Changes to a minibinder against a cyanobacterial transposase

A tryptophan at the very end of the target chain marked one side of the binding site, which also took in a group of strands and their neighbouring loops. The target was an IS200/IS605 family transposase from Cyanophyceae, or possibly one domain of it, and the binder had 90 residues. All structures and outcomes here were computed, and none came from an assay.

Target sequence: MYPNKGYRAVYSLKFHLVLVTKDFCKIIDPEMLERLHAIMASICEKWECSLEQFSGDDNHVYLLINFSPEVQLSKFINNLKTVSSRLIRKEFQACIAPPCENSFWHGTYYITTCNGLSVEQLNQYVAQHDIPPTTQGLKTW

Starting binder sequence: NLREEIKEEIEEAKELIAKIYELLRRSSSKSGEDEPFLQIVGFSDIVELFKRLKDDDDDDEDKLEKILKELKEQVQGLKIFYEVLKRVLA

Structure prediction before any mutation:
Amino acid sequence: MYPNKGYRAVYSLKFHLVLVTKDFCKIIDPEMLERLHAIMASICEKWECSLEQFSGDDNHVYLLINFSPEVQLSKFINNLKTVSSRLIRKEFQACIAPPCENSFWHGTYYITTCNGLSVEQLNQYVAQHDIPPTTQGLKTW
Amino acid sequence: NLREEIKEEIEEAKELIAKIYELLRRSSSKSGEDEPFLQIVGFSDIVELFKRLKDDDDDDEDKLEKILKELKEQVQGLKIFYEVLKRVLA
Repeated sequence: MYPNKGYRAVYSLKFHLVLVTKDFCKIIDPEMLERLHAIMASICEKWECSLEQFSGDDNHVYLLINFSPEVQLSKFINNLKTVSSRLIRKEFQACIAPPCENSFWHGTYYITTCNGLSVEQLNQYVAQHDIPPTTQGLKTW
Repeated sequence: NLREEIKEEIEEAKELIAKIYELLRRSSSKSGEDEPFLQIVGFSDIVELFKRLKDDDDDDEDKLEKILKELKEQVQGLKIFYEVLKRVLA
């Protein structure tokens, strides 16, 4: 008697995330980037996600994140932004210029999925936050 | 004029978005049935706001300047996103 092994699809929930510094300020140096890497990895672990890739330059960072299906994506991303901004501004206070004093990150972030999520599925995750739903979903226009 | 500049920024954003979708489709899709999703928080709202401004409402210059500023920032961020994706998906 075989146990049911019918779940053969490998479902990987990954997204690419880019965060840009407030006003595109070129304030991220290698020490700050290394600390951001550690902070982001720690936040991912607390959300039962994993940080697969991390890189950056003087005004942005890139994250490739494996996330579990239970995670509300907008809440997760907002937590990444809020916690990392707070910690980096506290720990690197001498390096932070006036545009970044109250917020390290630009308000807009850039996200896309790879592997296995449709635009409609991701829209359902995102549309739970701050925008009245429409029956037509998101459009690229 | 400001309206023409806004239209140029929207077209540049559309071109960048198309490049990003093509890049993602080629790197992730085997079948092409699922479309990758791109989220730019607030982008569709600012484009919708511009579309609602009438051509003969020239007294809205202050609104048009804010729209243009936001669009330029979003295009700048899209360029960064595109260049990053080109590198990490190569």

Initially, the binder's short strand paired with the target backbone at Ile111, its third helix lay across target Val18, His60, Tyr62 and Tyr110, and its first two helices touched target Trp141. Each round altered the best design so far and was compared with it. Changed residues always belonged to the binder, and their contact partners to the target.

Round 1 introduced p.Ile10Val + p.Val41Ser. Ile10, in the first helix, had no stable contact, while Val41, just past the strand, rested on target Tyr109. Predicted affinity rose, and both changes were kept. In a shifted pose, Val10 reached Trp141 and Ser41 hydrogen-bonded to Thr108 and the Tyr109 backbone. A small polar residue may have suited this strand edge, although neither change was tested alone.

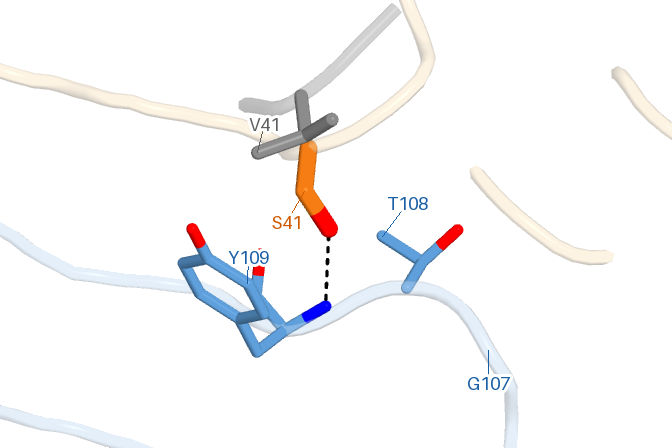
Binder change p.Val41Ser beside target Gly107, Thr108 and Tyr109, with the old side chain gray, the new one orange and target residues blue. Here and below, any dashes link polar atoms that lie close in one sampled model; the discussion ignores those that don't recur across predictions.

Round 2 tested p.Glu35Val + p.Leu71Tyr. Loop residue Glu35 had grazed target Leu122, and Leu71, in the third helix, had contacted Trp141. Predicted affinity was essentially unchanged, and the pair was dropped. Val35 made a backbone hydrogen bond with Leu117 and Tyr71 stayed on Trp141, but contacts lost elsewhere may have offset any gain.

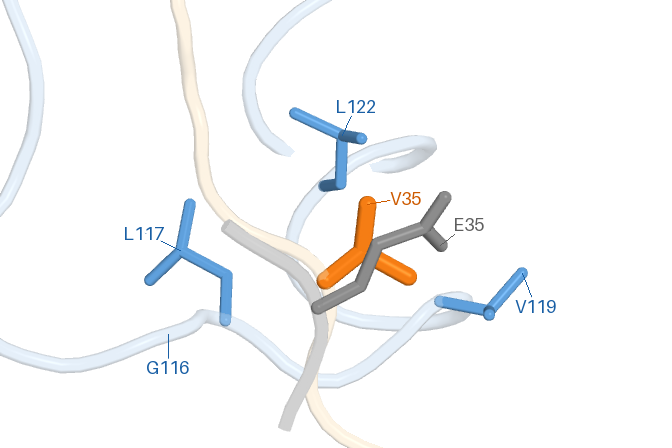
Change p.Glu35Val with target Leu117, Val119 and Leu122.

Round 3 combined p.Leu24Glu + p.Arg87His. Leu24, in the first helix, had leaned on target Thr112, whereas Arg87, in the third, had no regular partner. Predicted affinity fell. Glu24 still met Thr112 and His87 remained unengaged, so a charge replacing a nonpolar contact was one possible cause.

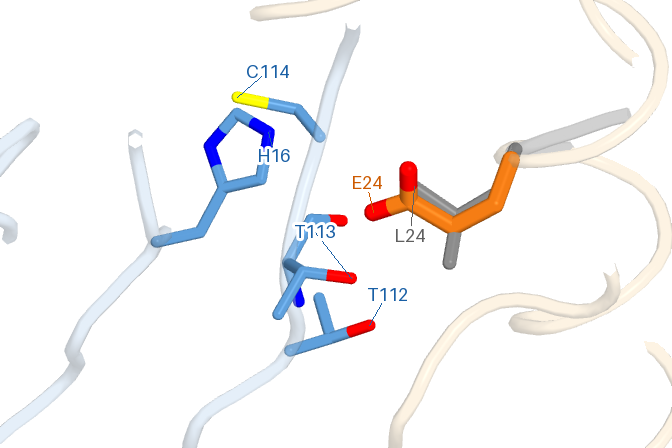
Change p.Leu24Glu near target His16, Thr112 and Cys114.

In round 4, p.Asp34Met replaced a loop residue that had brushed target Leu117. Predicted affinity held level, and the change was not retained. Methionine settled against Leu117, but this added nonpolar contact apparently counted for little.

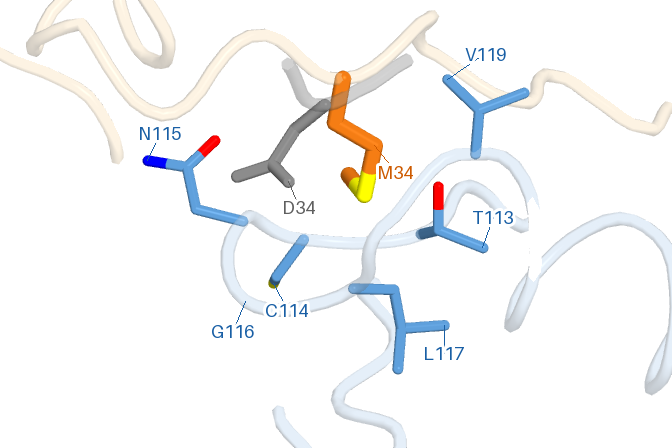
Change p.Asp34Met near target Asn115, Gly116 and Leu117.

Round 5 made p.Ile46Phe + p.Leu78Lys. Ile46, in the second helix, had no consistent contact, and Leu78, in the third, lay against target Tyr110. Predicted affinity decreased sharply. No reliable pose emerged, so new contacts could not be assigned. Lysine may have been a poor substitute on the aromatic ring, or the bulkier Phe46 may have disturbed the binder itself.

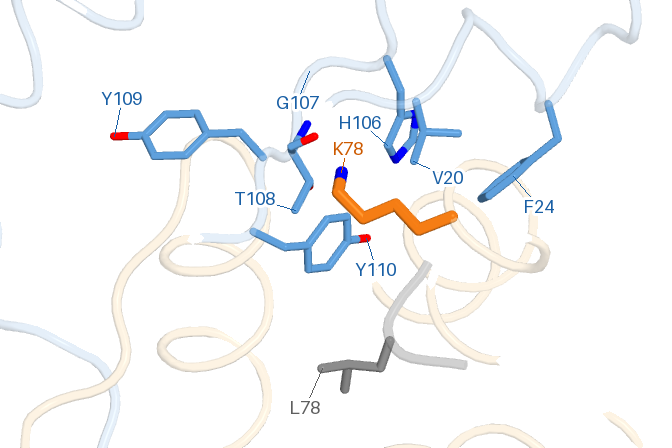
Change p.Leu78Lys near target Thr108 and Tyr110, with the variant superimposed on the earlier design's pose.

Round 6 tried p.Leu78Lys + p.Phe81Tyr. Next to Leu78 on target Tyr110, Phe81 had covered Val18, Tyr110, Ile111 and Thr112. The fall in predicted affinity was large. The pose moved, Lys78 scarcely reached Tyr110, and Tyr81 hydrogen-bonded to Thr112 but lost Ile111. The new bonds seemed not to compensate for placing polar groups in a largely hydrophobic patch.

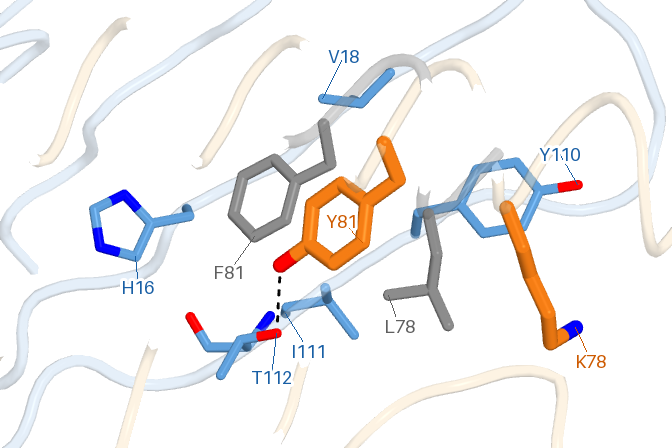
Changes p.Leu78Lys + p.Phe81Tyr with target Val18, Tyr110 and Thr112.

In round 7, p.Leu89Asp altered the end of the third helix, where leucine had lightly touched target His16. Predicted affinity decreased. Asp89 found no lasting partner, and a backbone hydrogen bond from binder Phe37 to target Thr113 disappeared. Aspartate tends to destabilize helices, which might explain the cost at so marginal a contact.

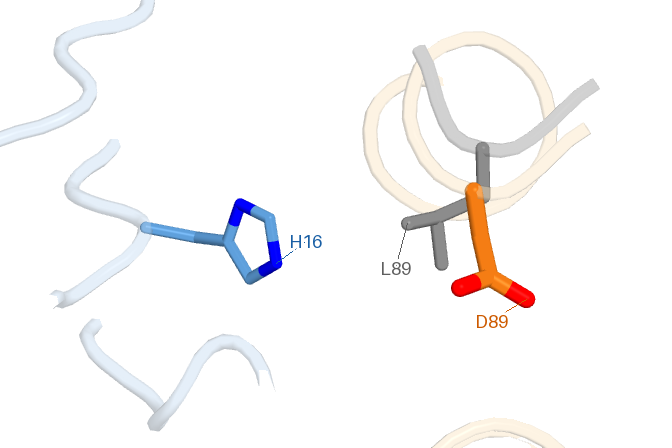
Change p.Leu89Asp beside target His16.

Round 8 applied p.Gln39Asn + p.Ile40Val to the strand. Gln39 had hydrogen-bonded to target Tyr109, paired backbones with Ile111 and touched Pro133, while Ile40 lay on Tyr110. Predicted affinity fell. Val40 kept Tyr110 and Asn39 kept Ile111, but Asn39 lost Tyr109 and Pro133, probably because it was too short.

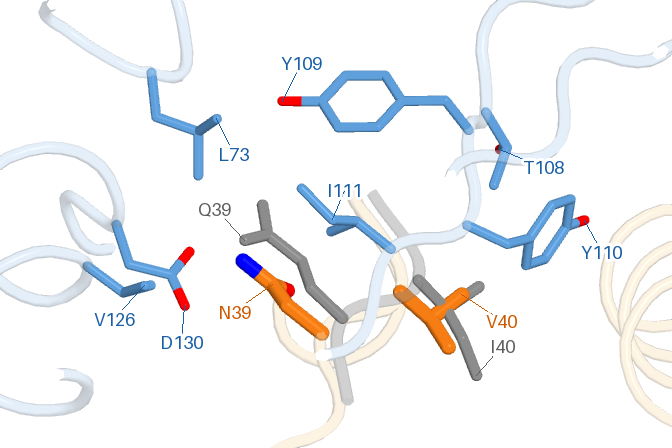
Changes p.Gln39Asn + p.Ile40Val along target Tyr109, Tyr110 and Ile111.

Round 9 paired p.Leu24Thr + p.Ile40Val, at residues that had contacted target Thr112 and Tyr110, respectively. A decrease in predicted affinity followed. Both contacts survived, but binder Phe37 lost target Leu73 and binder Ile80 lost target Val20. The smaller side chains may have loosened the surrounding fit.

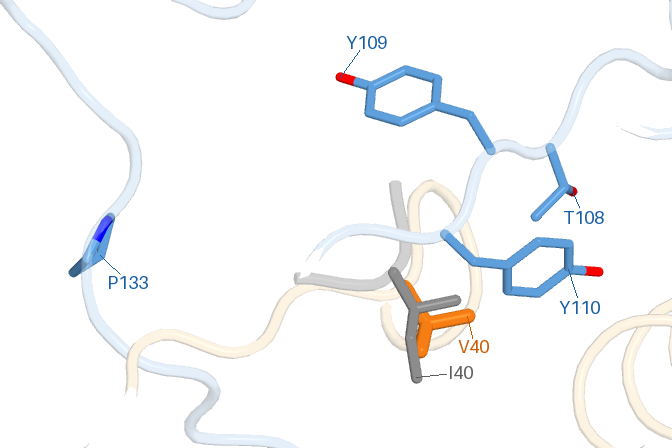
Change p.Ile40Val near target Tyr109, Tyr110 and Pro133.

In round 10, p.Pro36Phe replaced a loop proline that had only skimmed target Thr113. Predicted affinity increased, and the change was carried forward. Phe36 formed a backbone hydrogen bond with Pro133, and binder Ile17 and Tyr21 gained contacts along target Ile131 to Pro133. Removing proline frees a backbone amide and relaxes a loop, which may have helped, but the contacts did not explain what the aromatic ring contributed.

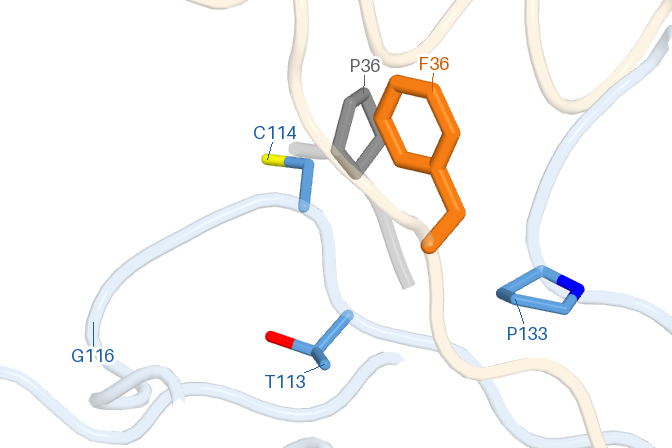
Change p.Pro36Phe with target Thr113, Cys114 and Pro133.

Round 11 introduced p.Leu24Phe + p.Leu38Glu. Leu24 had contacted target Thr112, and strand residue Leu38 had rested on Ile131. Predicted affinity fell steeply. In the altered pose, binder Phe24 touched His16 and Thr112, Glu38 had no stable partner, and binder Lys14 lost its hold on the target's tail. Exchanging a hydrophobic strand contact for a charge was a plausible cause.

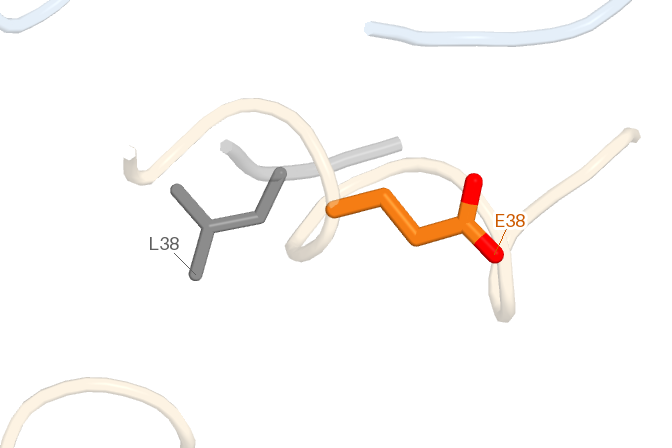
Change p.Leu38Glu, with the old binder superimposed on the new pose and no target residue near enough to be drawn.

Round 12 tested p.Leu24Gly + p.Asp34Tyr. Leu24 still lay on target Thr112, while Asp34 by then had no steady partner. Predicted affinity decreased. The pose shifted, leaving Gly24 just within reach of Cys114 and Tyr34 grazing Leu117 and Val119. Glycine removed the Thr112 contact and may have weakened the helix. Leucine appeared to fit best here, although position 24 was never changed alone.

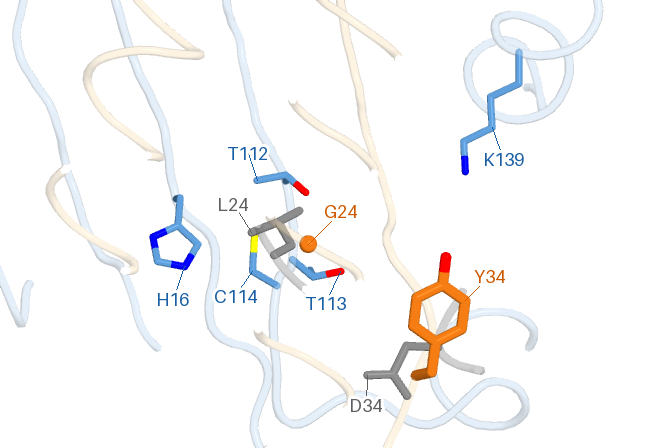
Changes p.Leu24Gly + p.Asp34Tyr near target His16, Thr112 and Cys114.

Round 13 made p.Phe36Ile + p.Gln39Asp. Phe36 had bonded to the target Pro133 backbone, and Gln39 had engaged Tyr109 and Ile111. There was a large decrease in predicted affinity. The binder moved, both residues were left with glancing contacts, and their hydrogen bonds vanished. Aspartate is short, charged and poorly suited to strands, so it may have undone the pairing, though Ile36 could also have contributed.

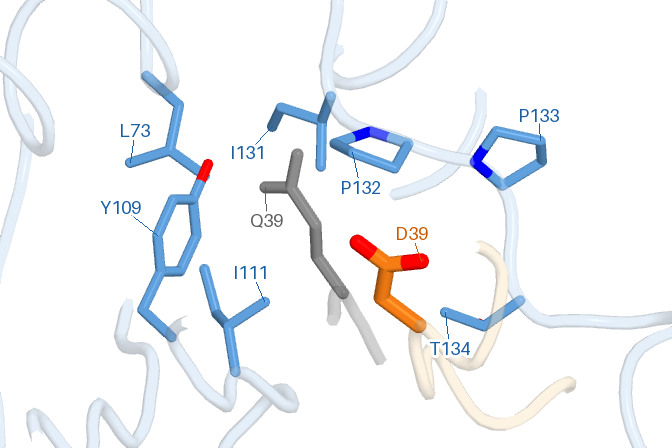
Change p.Gln39Asp with target Tyr109, Ile111 and Pro133.

In round 14, p.Leu38Val + p.Leu78Phe replaced the leucines lying on target Ile131 and Tyr110, respectively. Predicted affinity fell markedly. In a displaced pose, Val38 only brushed Ile111 and Thr112, while Phe78 stayed on Tyr110. Both replacements were hydrophobic, suggesting that size and shape mattered at one or both positions.

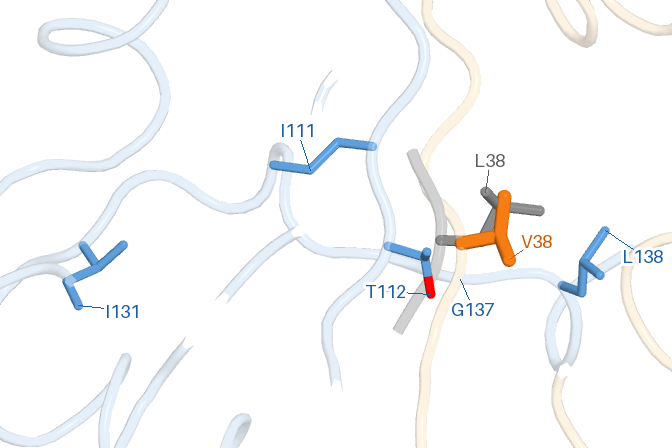
Change p.Leu38Val near target Ile111, Thr112 and Ile131.

Round 15 combined p.Lys14Val + p.Ser44Val. Lys14, in the first helix, had hydrogen-bonded to the backbone of target Leu138 and Trp141, and Ser44, in the second, had touched Asp130. Predicted affinity decreased. Val14 met Lys139 instead, and Val44 made slight contact with Thr134 and Leu138. Valine lacked the reach and amino group of lysine, which probably loosened the hold on the target's tail.

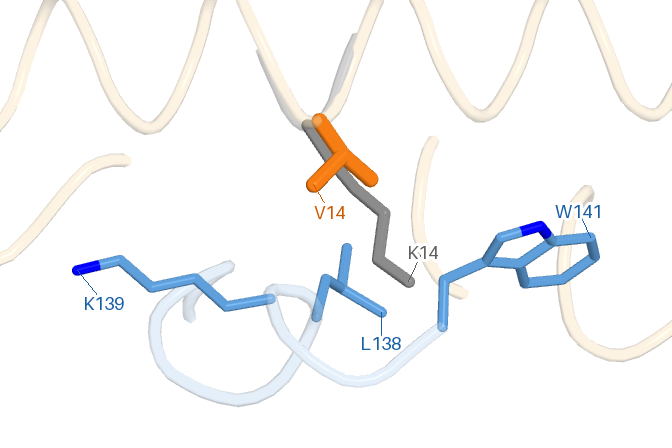
Change p.Lys14Val beside target Leu138, Lys139 and Trp141.

Round 16 tried p.Gln39Lys + p.Phe43Tyr. Gln39 had contacted target Tyr109 and Ile111, and Phe43, in the second helix, had lain against Trp141. Predicted affinity fell. Lys39 kept Ile111 and formed a salt bridge with Asp130, while Tyr43 touched Ile131 as well as Trp141. The salt bridge may not have repaid the loss of the glutamine's hydrogen bond to Tyr109.

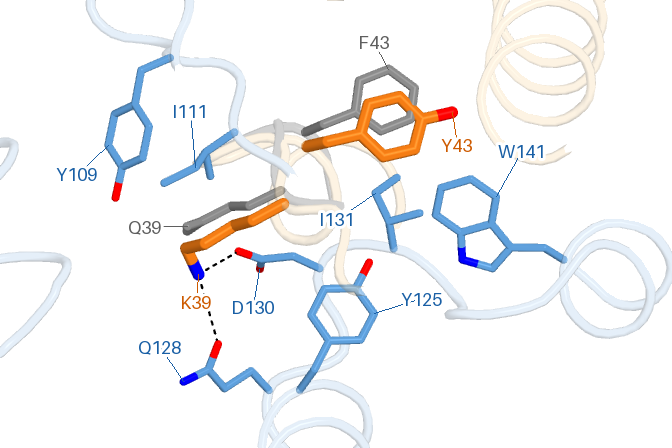
Changes p.Gln39Lys + p.Phe43Tyr with target Tyr109, Asp130 and Trp141.

Round 17 introduced p.Phe50Tyr + p.Glu83Arg, in the second and third helices, where neither residue had a stable target contact. Predicted affinity rose, and both changes were retained. The pose shifted so that Tyr50, Ile6 and Val10 of the binder met target Trp141, while binder Lys14 released it. Fuller enclosure of the tryptophan may have driven the rise. Arg83 still had no steady partner, but an indirect effect could not be excluded.

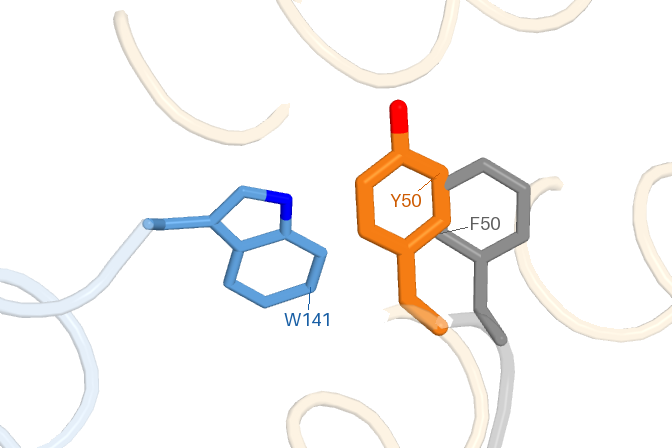
Change p.Phe50Tyr beside target Trp141.

Round 18 applied p.Leu38Phe + p.Gln39Ala. Leu38 had now touched target Thr112 and bonded to the Thr134 backbone, while Gln39 had contacted Ile111 and Ile131 and hydrogen-bonded to Pro132 and Thr134. Predicted affinity decreased. Phe38 moved onto Pro132, and Ala39 kept the Ile111 pairing and touched Asp130. The bonds to Pro132 and Thr134 were gone, which likely explained the decrease.

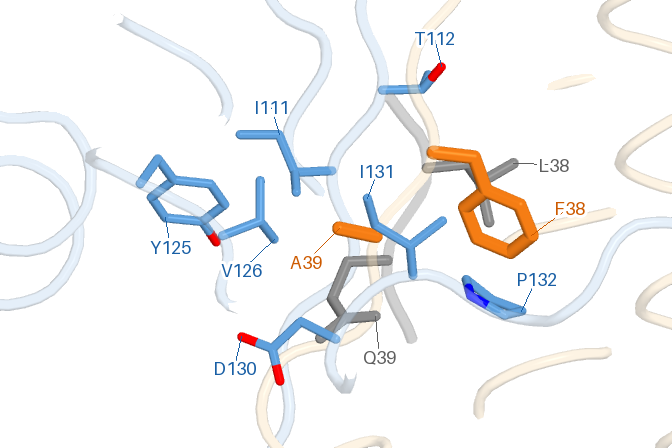
Changes p.Leu38Phe + p.Gln39Ala near target Ile111, Asp130 and Pro132.

In round 19, p.Ile40Trp replaced a strand residue that had sat between target Tyr110 and Thr134, with a backbone hydrogen bond to the latter. Predicted affinity fell sharply. Trp40 touched Thr108 and Tyr110 but lost Thr134, and binder Ile6 and Val10 came away from Trp141. The indole was probably too bulky to let the target's tail lie close.

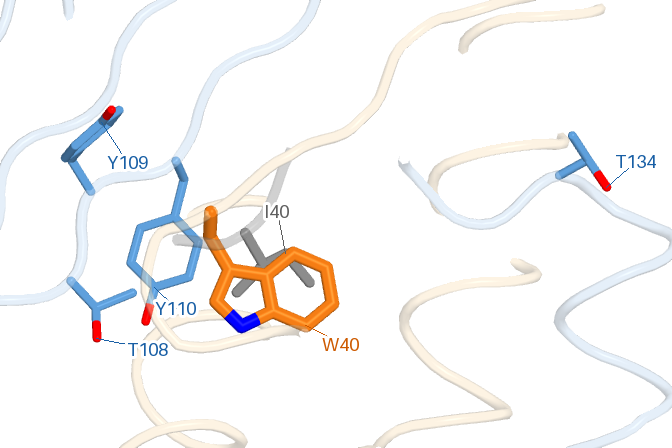
Change p.Ile40Trp with target Thr108, Tyr110 and Thr134.

The best design overall came from round 17 and carried p.Ile10Val + p.Pro36Phe + p.Val41Ser + p.Phe50Tyr + p.Glu83Arg. Its predicted affinity had increased greatly over the start, and its interface was modelled with confidence.

Final binder sequence: NLREEIKEEVEEAKELIAKIYELLRRSSSKSGEDEFFLQISGFSDIVELYKRLKDDDDDDEDKLEKILKELKEQVQGLKIFYRVLKRVLA

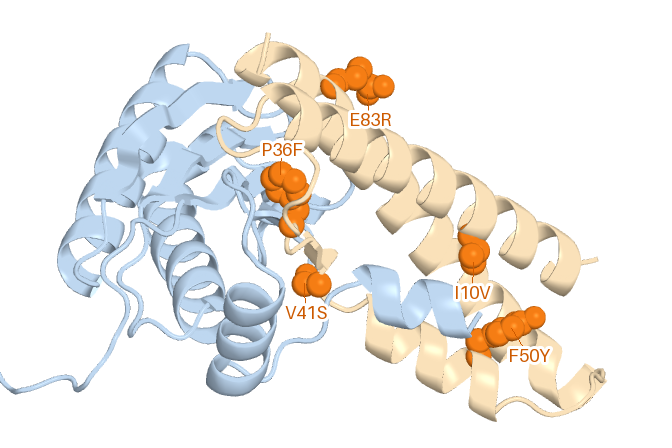
The final complex, with the target pale blue, the binder pale orange and side chains differing from the start as orange spheres.

The predictions favored a binder strand paired with target Tyr109 to Thr113 and flanked by Pro132 to Thr134. On the binder, this meant leucine at 38, the long neutral glutamine at 39, the medium-sized isoleucine at 40 and, probably, a small polar serine at 41. Just before the strand, phenylalanine was preferred to proline at 36, and Phe37, never varied, reached target Leu73, Leu122, Val126 and Ile131.

The helices were best served by closely fitting nonpolar side chains, with binder Leu24 on target Thr112 and binder Leu78 and Phe81 around target Tyr110. Target Trp141 was surrounded by aliphatic and aromatic binder residues, including Val10, Phe43 and Tyr50, with binder Lys14 nearby on target Leu138. The predictions argued against charges at binder positions 24, 38, 39 and 78, aspartate at 89, a shorter residue at 39, and either shrinking or greatly enlarging position 40. Most of these preferences rested on paired changes, and only those at 36 and 89, and against tryptophan at 40, were shown in isolation.